# Changing a nanobody against a Flavobacterium DUF6881 protein

The target is a DUF6881 domain-containing protein from Flavobacterium columnare.

Target sequence: MRYYKIEWIHNNNEEYPYLYILEIDSLQDETKKMEFYRDGRVYYATENIENGTFLSPIKFNDINDYNNSDDGEILKGIEITEENFNKQWLKGLACL

Starting nanobody, numbered sequentially along the chain: EVQLVESGGGLVQAGGSLRLSCVASGITSRFQFAAWYRQPPGNERDWVATIEMVIKYYADSVKGRFTVSRDNAKNTLYLQMNSLEPEDTATYYCWDHRHKIWGQGTLVTVSS

This is the structural model for those sequences.
């Protein structure tokens, strides 16, 4: 399993998440995703649960695809540790 | 209820350009994860382009000619189609993956 954090800088305030965290398997499929919104909403998905969001049908290629910008929006993606992912995941669940 | 309404289709000569629009109504969708598909007459619906956040993906047959984009303030998804060919003749549909809804389609006819 590999773990990633993606920041999305945009001007859509509460409509789009500002932060994603992802768990990715060896087949390049998303297995966990959590979205964080500026108003404090949290949505998540696992292989068995869709709670406000969904696992992408697109294979994860490279975190560098998530270091990108267009029309004044910016994505900043990094690889994180399992420990950092689990900490952020549990923090997000506590916001439910 | 979310509805997606496409517009901007029509008859155009080969080599011409069109811009398709897809407006979400009912609630603000913003097209976080959205796509264009097309269905040529008598054929299956084929994928054309996807936007995921700011990342854009294209079918090989349209790469370099078509551009997908989003105007978040207008809650509108666009498809800019340049250098149109008769093979681009189809009904074009927008898709919002978060809400799992299709638009009703807009017809593009490219004459030789």
């Amino acid at each position: 399993m590999r773990y990633y954090k993606i920041e999305w800088i945009h001007n859509n305030n509460e409509e789009y998440p500002y932060l994603y965290i992802l768990e990715i398997d060896s087949l390049q499929d998303e297995t966990k995703k959590m979205e964080f919104y500026r108003d404090g909403r949290v949505y998540y998905a696992t292989e068995n649960i869709e709670n406000g969001t969904f696992l992408s049908p697109i294979k994860f290629n490279d975190i560098n695809d998530y270091n990108n910008s267009d029309d004044g929006e910016i994505l900043k993606g990094i690889e994180i540790t399992e420990e950092n992912f689990n900490k952020q995941w549990l923090k997000g669940l506590a916001c439910l | 209820e979310v509805q997606l309404v496409e517009s901007g289709g029509g008859l155009v000569q080969a080599g011409g350009s069109l811009r398709l629009s897809c407006v979400a109504s009912g609630i603000t969708s913003r097209f976080q994860f959205a796509a264009w598909y097309r269905q040529p007459p008598g054929n299956e619906r084929d994928w054309v382009a996807t936007i995921e956040m700011v990342i854009k993906y294209y079918a090989d047959s349209v790469k370099g000619r078509f551009t997908v984009s989003r105007d978040n303030a207008k809650n509108t998804l666009y498809l800019q189609m340049n250098s149109l060919e008769p093979e681009d003749t189809a009904t074009y549909y927008c898709w919002d993956h978060r809400h799992k809804i299709w638009g009703q389609g807009t017809l593009v006819t490219v004459s030789s």

All structures and outcomes here come from computation, not experiment.

## Mutant 1

How is binding affected by changing the nanobody's phenylalanine 31 to isoleucine, threonine 50 to leucine and lysine 100 to glutamate?

Negatively, by prediction, so the starting design remains the running best. In CDR1, binder Gln32 loses contact with target Trp8 and Tyr16. Position 100, formerly near target Glu50, also turns acidic. Either could contribute.

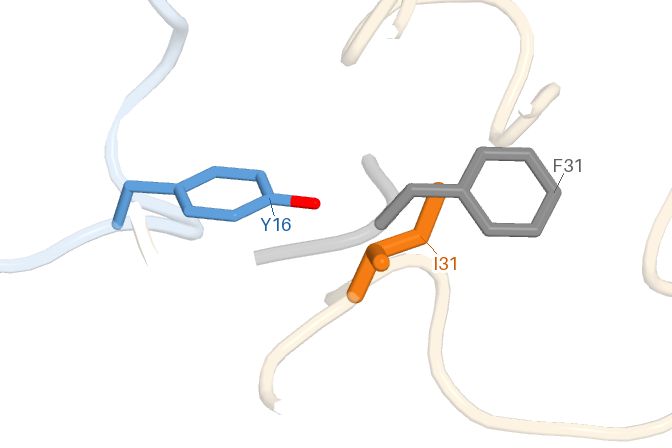
Phenylalanine 31 to isoleucine beside target Tyr16, with the old side chain gray, the new one orange and the target blue. The close-ups each come from a single predicted structure, whose polar contacts are dashed; the text goes by what most predictions agree on, which may be fewer bonds.

## Mutant 2

Does changing isoleucine 55 to leucine and tyrosine 57 to isoleucine compromise recognition of the target?

Yes, predicted recognition suffers, and both CDR2 changes are dropped. Leu55 still touches target Tyr66 but trades target Leu75 for Asp65, while Ile57 preserves the contact with target Ile58. These modest shifts do not clearly explain the decline.

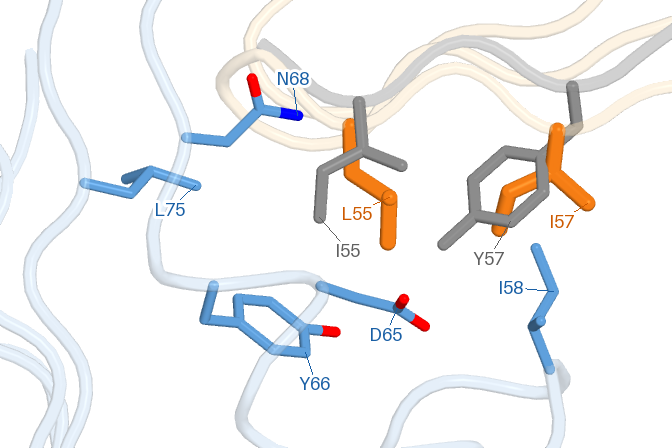
Isoleucine 55 to leucine and tyrosine 57 to isoleucine, with target Ile58, Asp65, Tyr66 and Leu75.

## Mutant 3

What does changing serine 29 to threonine, phenylalanine 33 to tyrosine and methionine 53 to leucine do to affinity?

It reduces predicted affinity, so the running best stands. Tyr33 hydrogen-bonds to target Lys33 but gives up target Pro57 and Ile58, and Leu53 no longer reaches target Tyr66. The new bond may not repay the lost nonpolar contact.

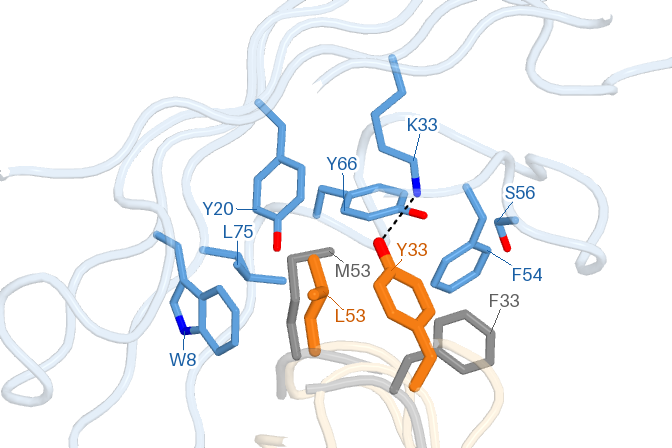
Methionine 53 to leucine and phenylalanine 33 to tyrosine, with target Trp8, Tyr20, Lys33 and Phe54.

## Mutant 4

Is binding diminished in the glutamine 32 to isoleucine mutant?

No, predicted binding is enhanced, and this becomes the running best. Like the glutamine, Ile32 in CDR1 lies against target Trp8 and Tyr16, and it also reaches Pro17. A branched hydrocarbon probably suits those aromatic rings better than a polar amide, which is costly to withdraw from water.

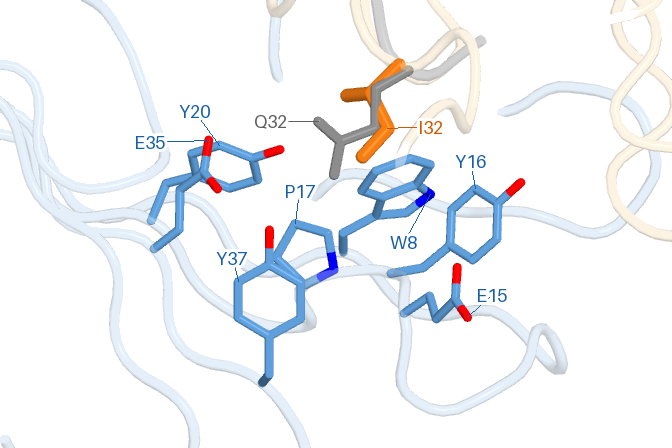
Glutamine 32 to isoleucine, with target Trp8, Tyr16 and Pro17.

## Mutant 5

Compared with the running best, does changing glutamate 52 to aspartate, isoleucine 55 to leucine and tyrosine 57 to lysine improve binding?

No, modelled binding declines, and none is kept. The shorter Asp52 loses glutamate's hydrogen bond and close contact with target Tyr66. That may be the cost, since Leu55 broadens its contacts and Lys57 still meets target Ile58, but the changes are not separated.

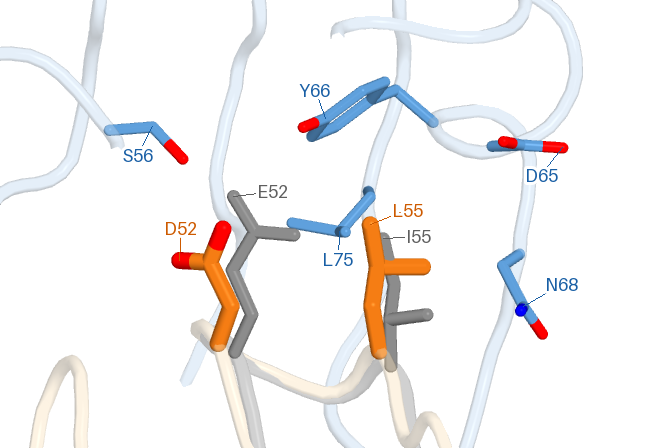
Isoleucine 55 to leucine and glutamate 52 to aspartate, with target Asp65, Tyr66, Asn68 and Leu75.

## Mutant 6

Arginine 30 to asparagine: keep or toss, binding-wise?

Either, as predicted binding is about the same; the running best retains arginine. Asn30 preserves the backbone-mediated hydrogen bonds with target Glu15 and Tyr16. It loses the salt bridge to Glu15 but also avoids the positive charge of target Arg41, and these effects may cancel.

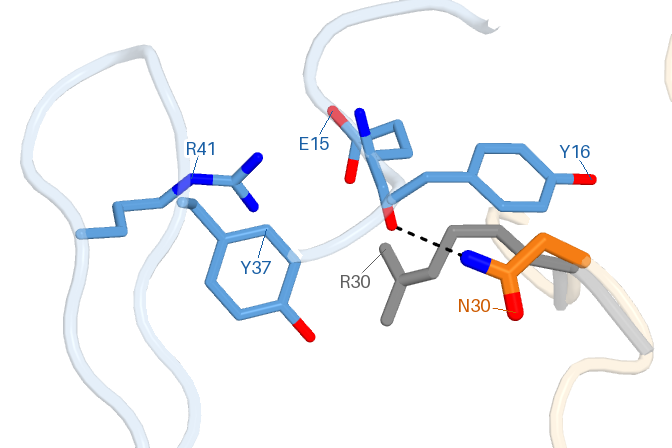
Arginine 30 to asparagine, with target Glu15, Tyr16 and Arg41.

## Mutant 7

What is the effect on binding of changing arginine 30 to proline, tyrosine 57 to aspartate and arginine 98 to alanine?

Strongly negative in the model, so all are discarded. In CDR3, Ala98 cannot form arginine's salt bridge to target Glu35 or its hydrogen bond to the target's Gly52 backbone. Pro30 lets go of target Glu15, and Asp57 of target Ile58. Losses across all three loops plausibly add up.

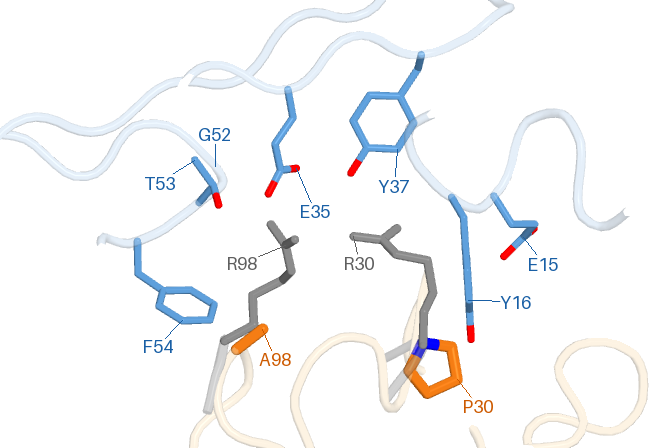
Arginine 98 to alanine and arginine 30 to proline, with target Glu15, Tyr16, Glu35 and Gly52.

## Mutant 8

Does changing arginine 30 to methionine compromise recognition?

No, predicted recognition is essentially unaffected, and the running best stays. Met30 only grazes target Tyr16, while neighbouring binder Ser29 settles against target Glu15 and Tyr16. Together with the asparagine result, this suggests that arginine's contacts here are dispensable.

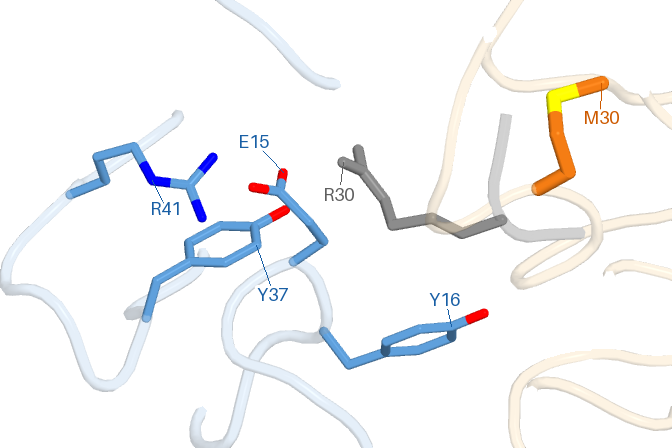
Arginine 30 to methionine, with target Glu15, Tyr16 and Arg41.

## Mutant 9

What happens to affinity on changing phenylalanine 33 to serine, lysine 56 to arginine and arginine 98 to glutamine?

Predicted affinity falls sharply, and nothing carries forward. Small Ser33 loses target Pro57 and Ile58. Neutral Gln98 still bonds to the target's Gly52 backbone but loses Glu35 and Phe54. Arg56 maintains the salt bridge to target Asp70, making it the least likely cause.

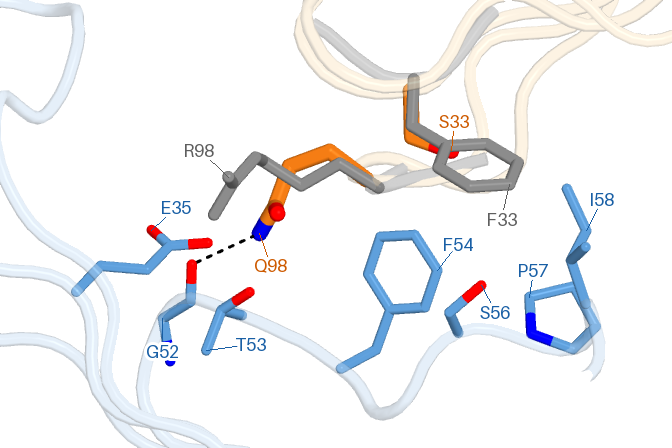
Arginine 98 to glutamine and phenylalanine 33 to serine, with target Glu35, Phe54, Pro57 and Ile58.

## Mutant 10

Is binding diminished by changing methionine 53 to isoleucine and valine 54 to isoleucine?

No, computed binding is enhanced, and both join the running best. Ile53 stays against target Trp8, Tyr20 and Leu75, though it loses Tyr66. Ile54 adds target Ser69 and Asp70 to valine's contacts with Asn68, Glu73 and Leu75. A less flexible side chain at 53, fuller coverage at 54, or both may help.

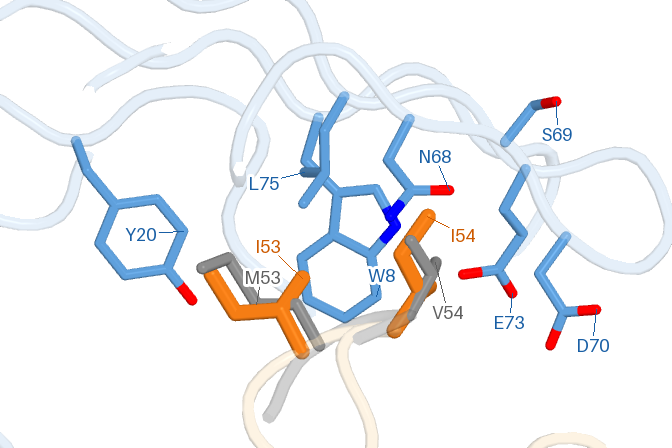
Valine 54 to isoleucine and methionine 53 to isoleucine, with target Trp8, Tyr20, Ser69, Asp70 and Leu75.

## Mutant 11

Does the isoleucine 54 to arginine version bind better than the running best?

No, predicted binding declines, so isoleucine stays. Arg54 forms salt bridges with target Asp70, Asp71 and Glu73 but loses contact with Asn68 and Ser69. Even beside this acidic patch, a close fit seems worth more than charge pairing, perhaps because charged groups must shed water to pair.

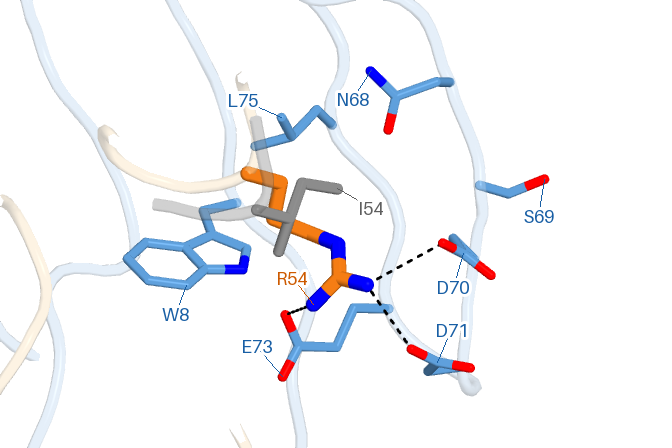
Isoleucine 54 to arginine, with target Asn68, Ser69, Asp70, Asp71 and Glu73.

## Mutant 12

Tyrosine 57 to aspartate: keep or toss?

Toss, because modelled binding worsens. Tyrosine rests against target Ile58, whereas Asp57 finds no lasting partner. A short, charged side chain is probably a poor neighbour for that nonpolar residue.

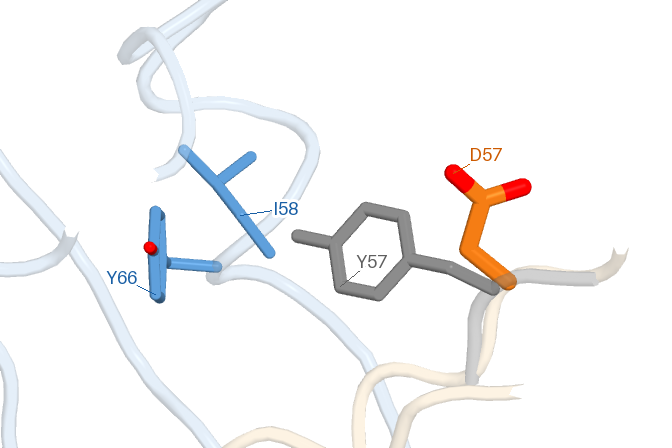
Tyrosine 57 to aspartate, with target Ile58 and Tyr66.

## Mutant 13

What effect does changing phenylalanine 33 to glutamine, glutamate 52 to histidine and isoleucine 55 to histidine have on binding?

A large negative one is predicted, and the running best stands. Gln33 loses target Pro57 and Ile58, His52 loses the hydrogen bond to target Tyr66, and His55 leaves target Leu75. Replacing nonpolar side chains with polar ones probably hurts, though each change's share is unknown.

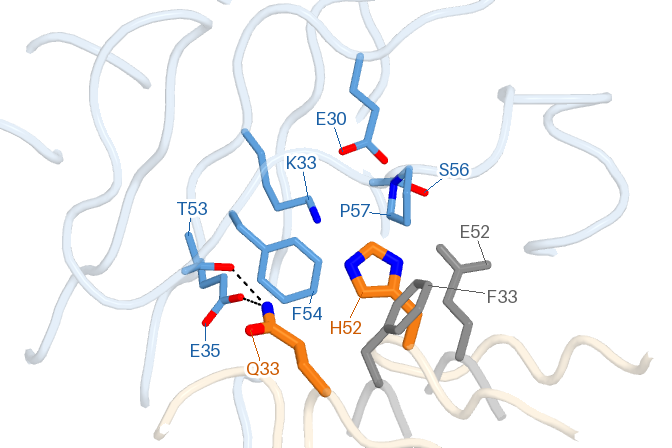
Phenylalanine 33 to glutamine and glutamate 52 to histidine, with target Lys33, Phe54, Ser56 and Pro57.

## Mutant 14

Is recognition compromised by changing isoleucine 32 to proline, arginine 98 to lysine and lysine 100 to arginine?

Yes, according to the prediction, so the set is dropped. Pro32 only brushes target Trp8 and Tyr16. Lys98, although still positive, loses the bonds to target Glu35 and Gly52, which may require arginine's broad guanidinium group. Arg100 gains a salt bridge to target Glu50, apparently too little to compensate.

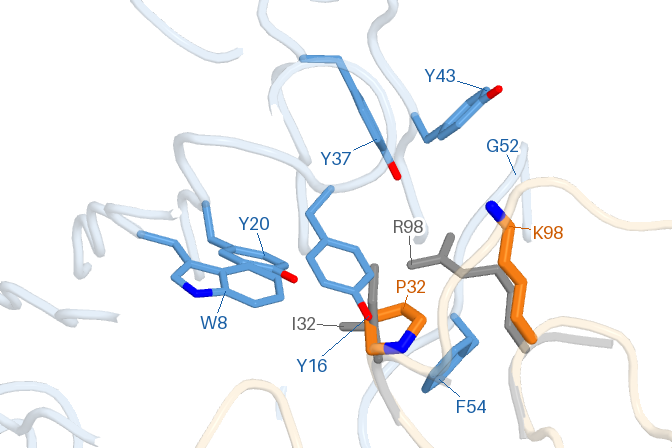
Arginine 98 to lysine and isoleucine 32 to proline, with target Trp8, Tyr16, Gly52 and Phe54.

## Mutant 15

What does changing glutamate 52 to lysine and arginine 98 to aspartate do to affinity?

It lowers computed affinity, and neither is kept. Lys52 turns a like-charge encounter with target Glu30 into a salt bridge. Asp98, however, loses the bonds to target Glu35 and Gly52 and scarcely reaches Phe54. That loss likely outweighs any benefit at 52.

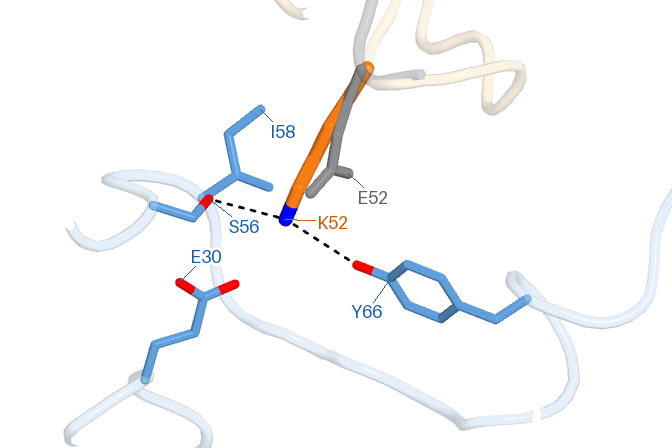
Glutamate 52 to lysine, with target Glu30, Ser56 and Tyr66.

## Mutant 16

Is binding diminished by changing isoleucine 55 to valine, histidine 97 to tyrosine and lysine 100 to arginine?

No, predicted binding is enhanced, and all three are kept. Arg100 forms a salt bridge with target Glu50, which lysine only grazed, this time with binder Arg98 intact. Tyr97 takes over histidine's contacts with target Phe54 and Pro57. The bridge or the larger ring may outweigh Val55 leaving target Leu75 and binder Tyr57 leaving target Ile58.

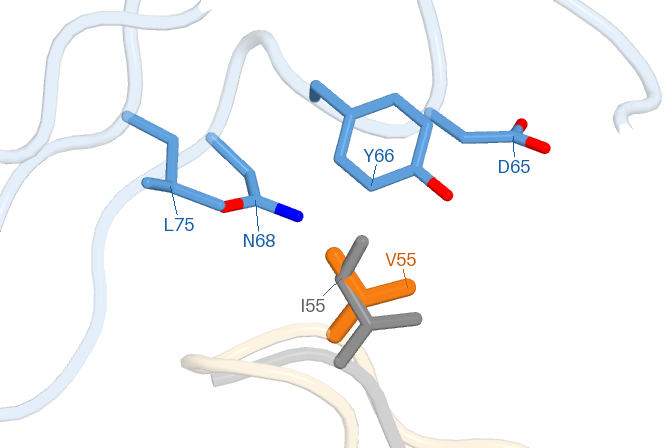
Isoleucine 55 to valine, with target Asp65, Tyr66, Asn68 and Leu75.

## What this target wants from a binder

Mutant 16 is the best overall, with a confidently modelled interface and far better predicted binding than the start. It carries the new residues Ile32, Ile53, Ile54, Val55, Tyr97 and Arg100.

Final sequence: EVQLVESGGGLVQAGGSLRLSCVASGITSRFIFAAWYRQPPGNERDWVATIEIIVKYYADSVKGRFTVSRDNAKNTLYLQMNSLEPEDTATYYCWDYRHRIWGQGTLVTVSS

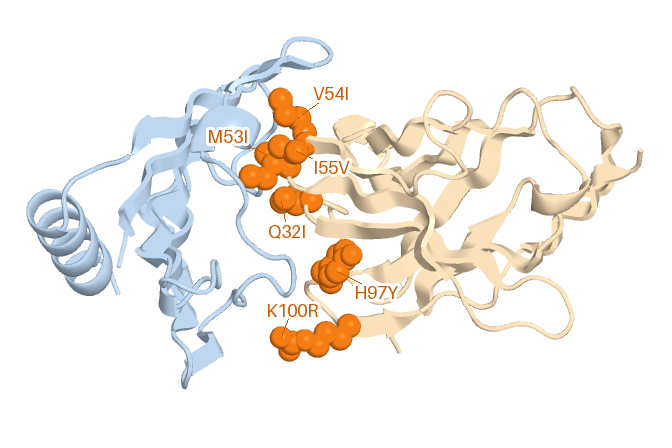
The final complex, with the target pale blue, the binder pale orange and side chains that differ from the start as orange spheres.

The predictions favor branched nonpolar side chains at binder positions 32, 53 and 54, covering target Trp8, Tyr16, Tyr20 and the stretch from Asn68 to Leu75. They also favor aromatic rings, Phe33 and Tyr97, over target Phe54 and Pro57.

Around these patches, the favored design pairs binder Arg98, Arg100 and Lys56 with target Glu35, Glu50 and Asp70, respectively, while binder Glu52 and Val55 meet target Tyr66. Binder position 30 tolerates asparagine or methionine.

The predictions argue directly against arginine at binder position 54 and aspartate at 57. Every mutant replacing binder Phe33, Glu52 or Arg98 also fares worse, though always alongside other changes. Overall, they favor adding salt bridges only where the close nonpolar fit and the bonds of Arg98 largely survive.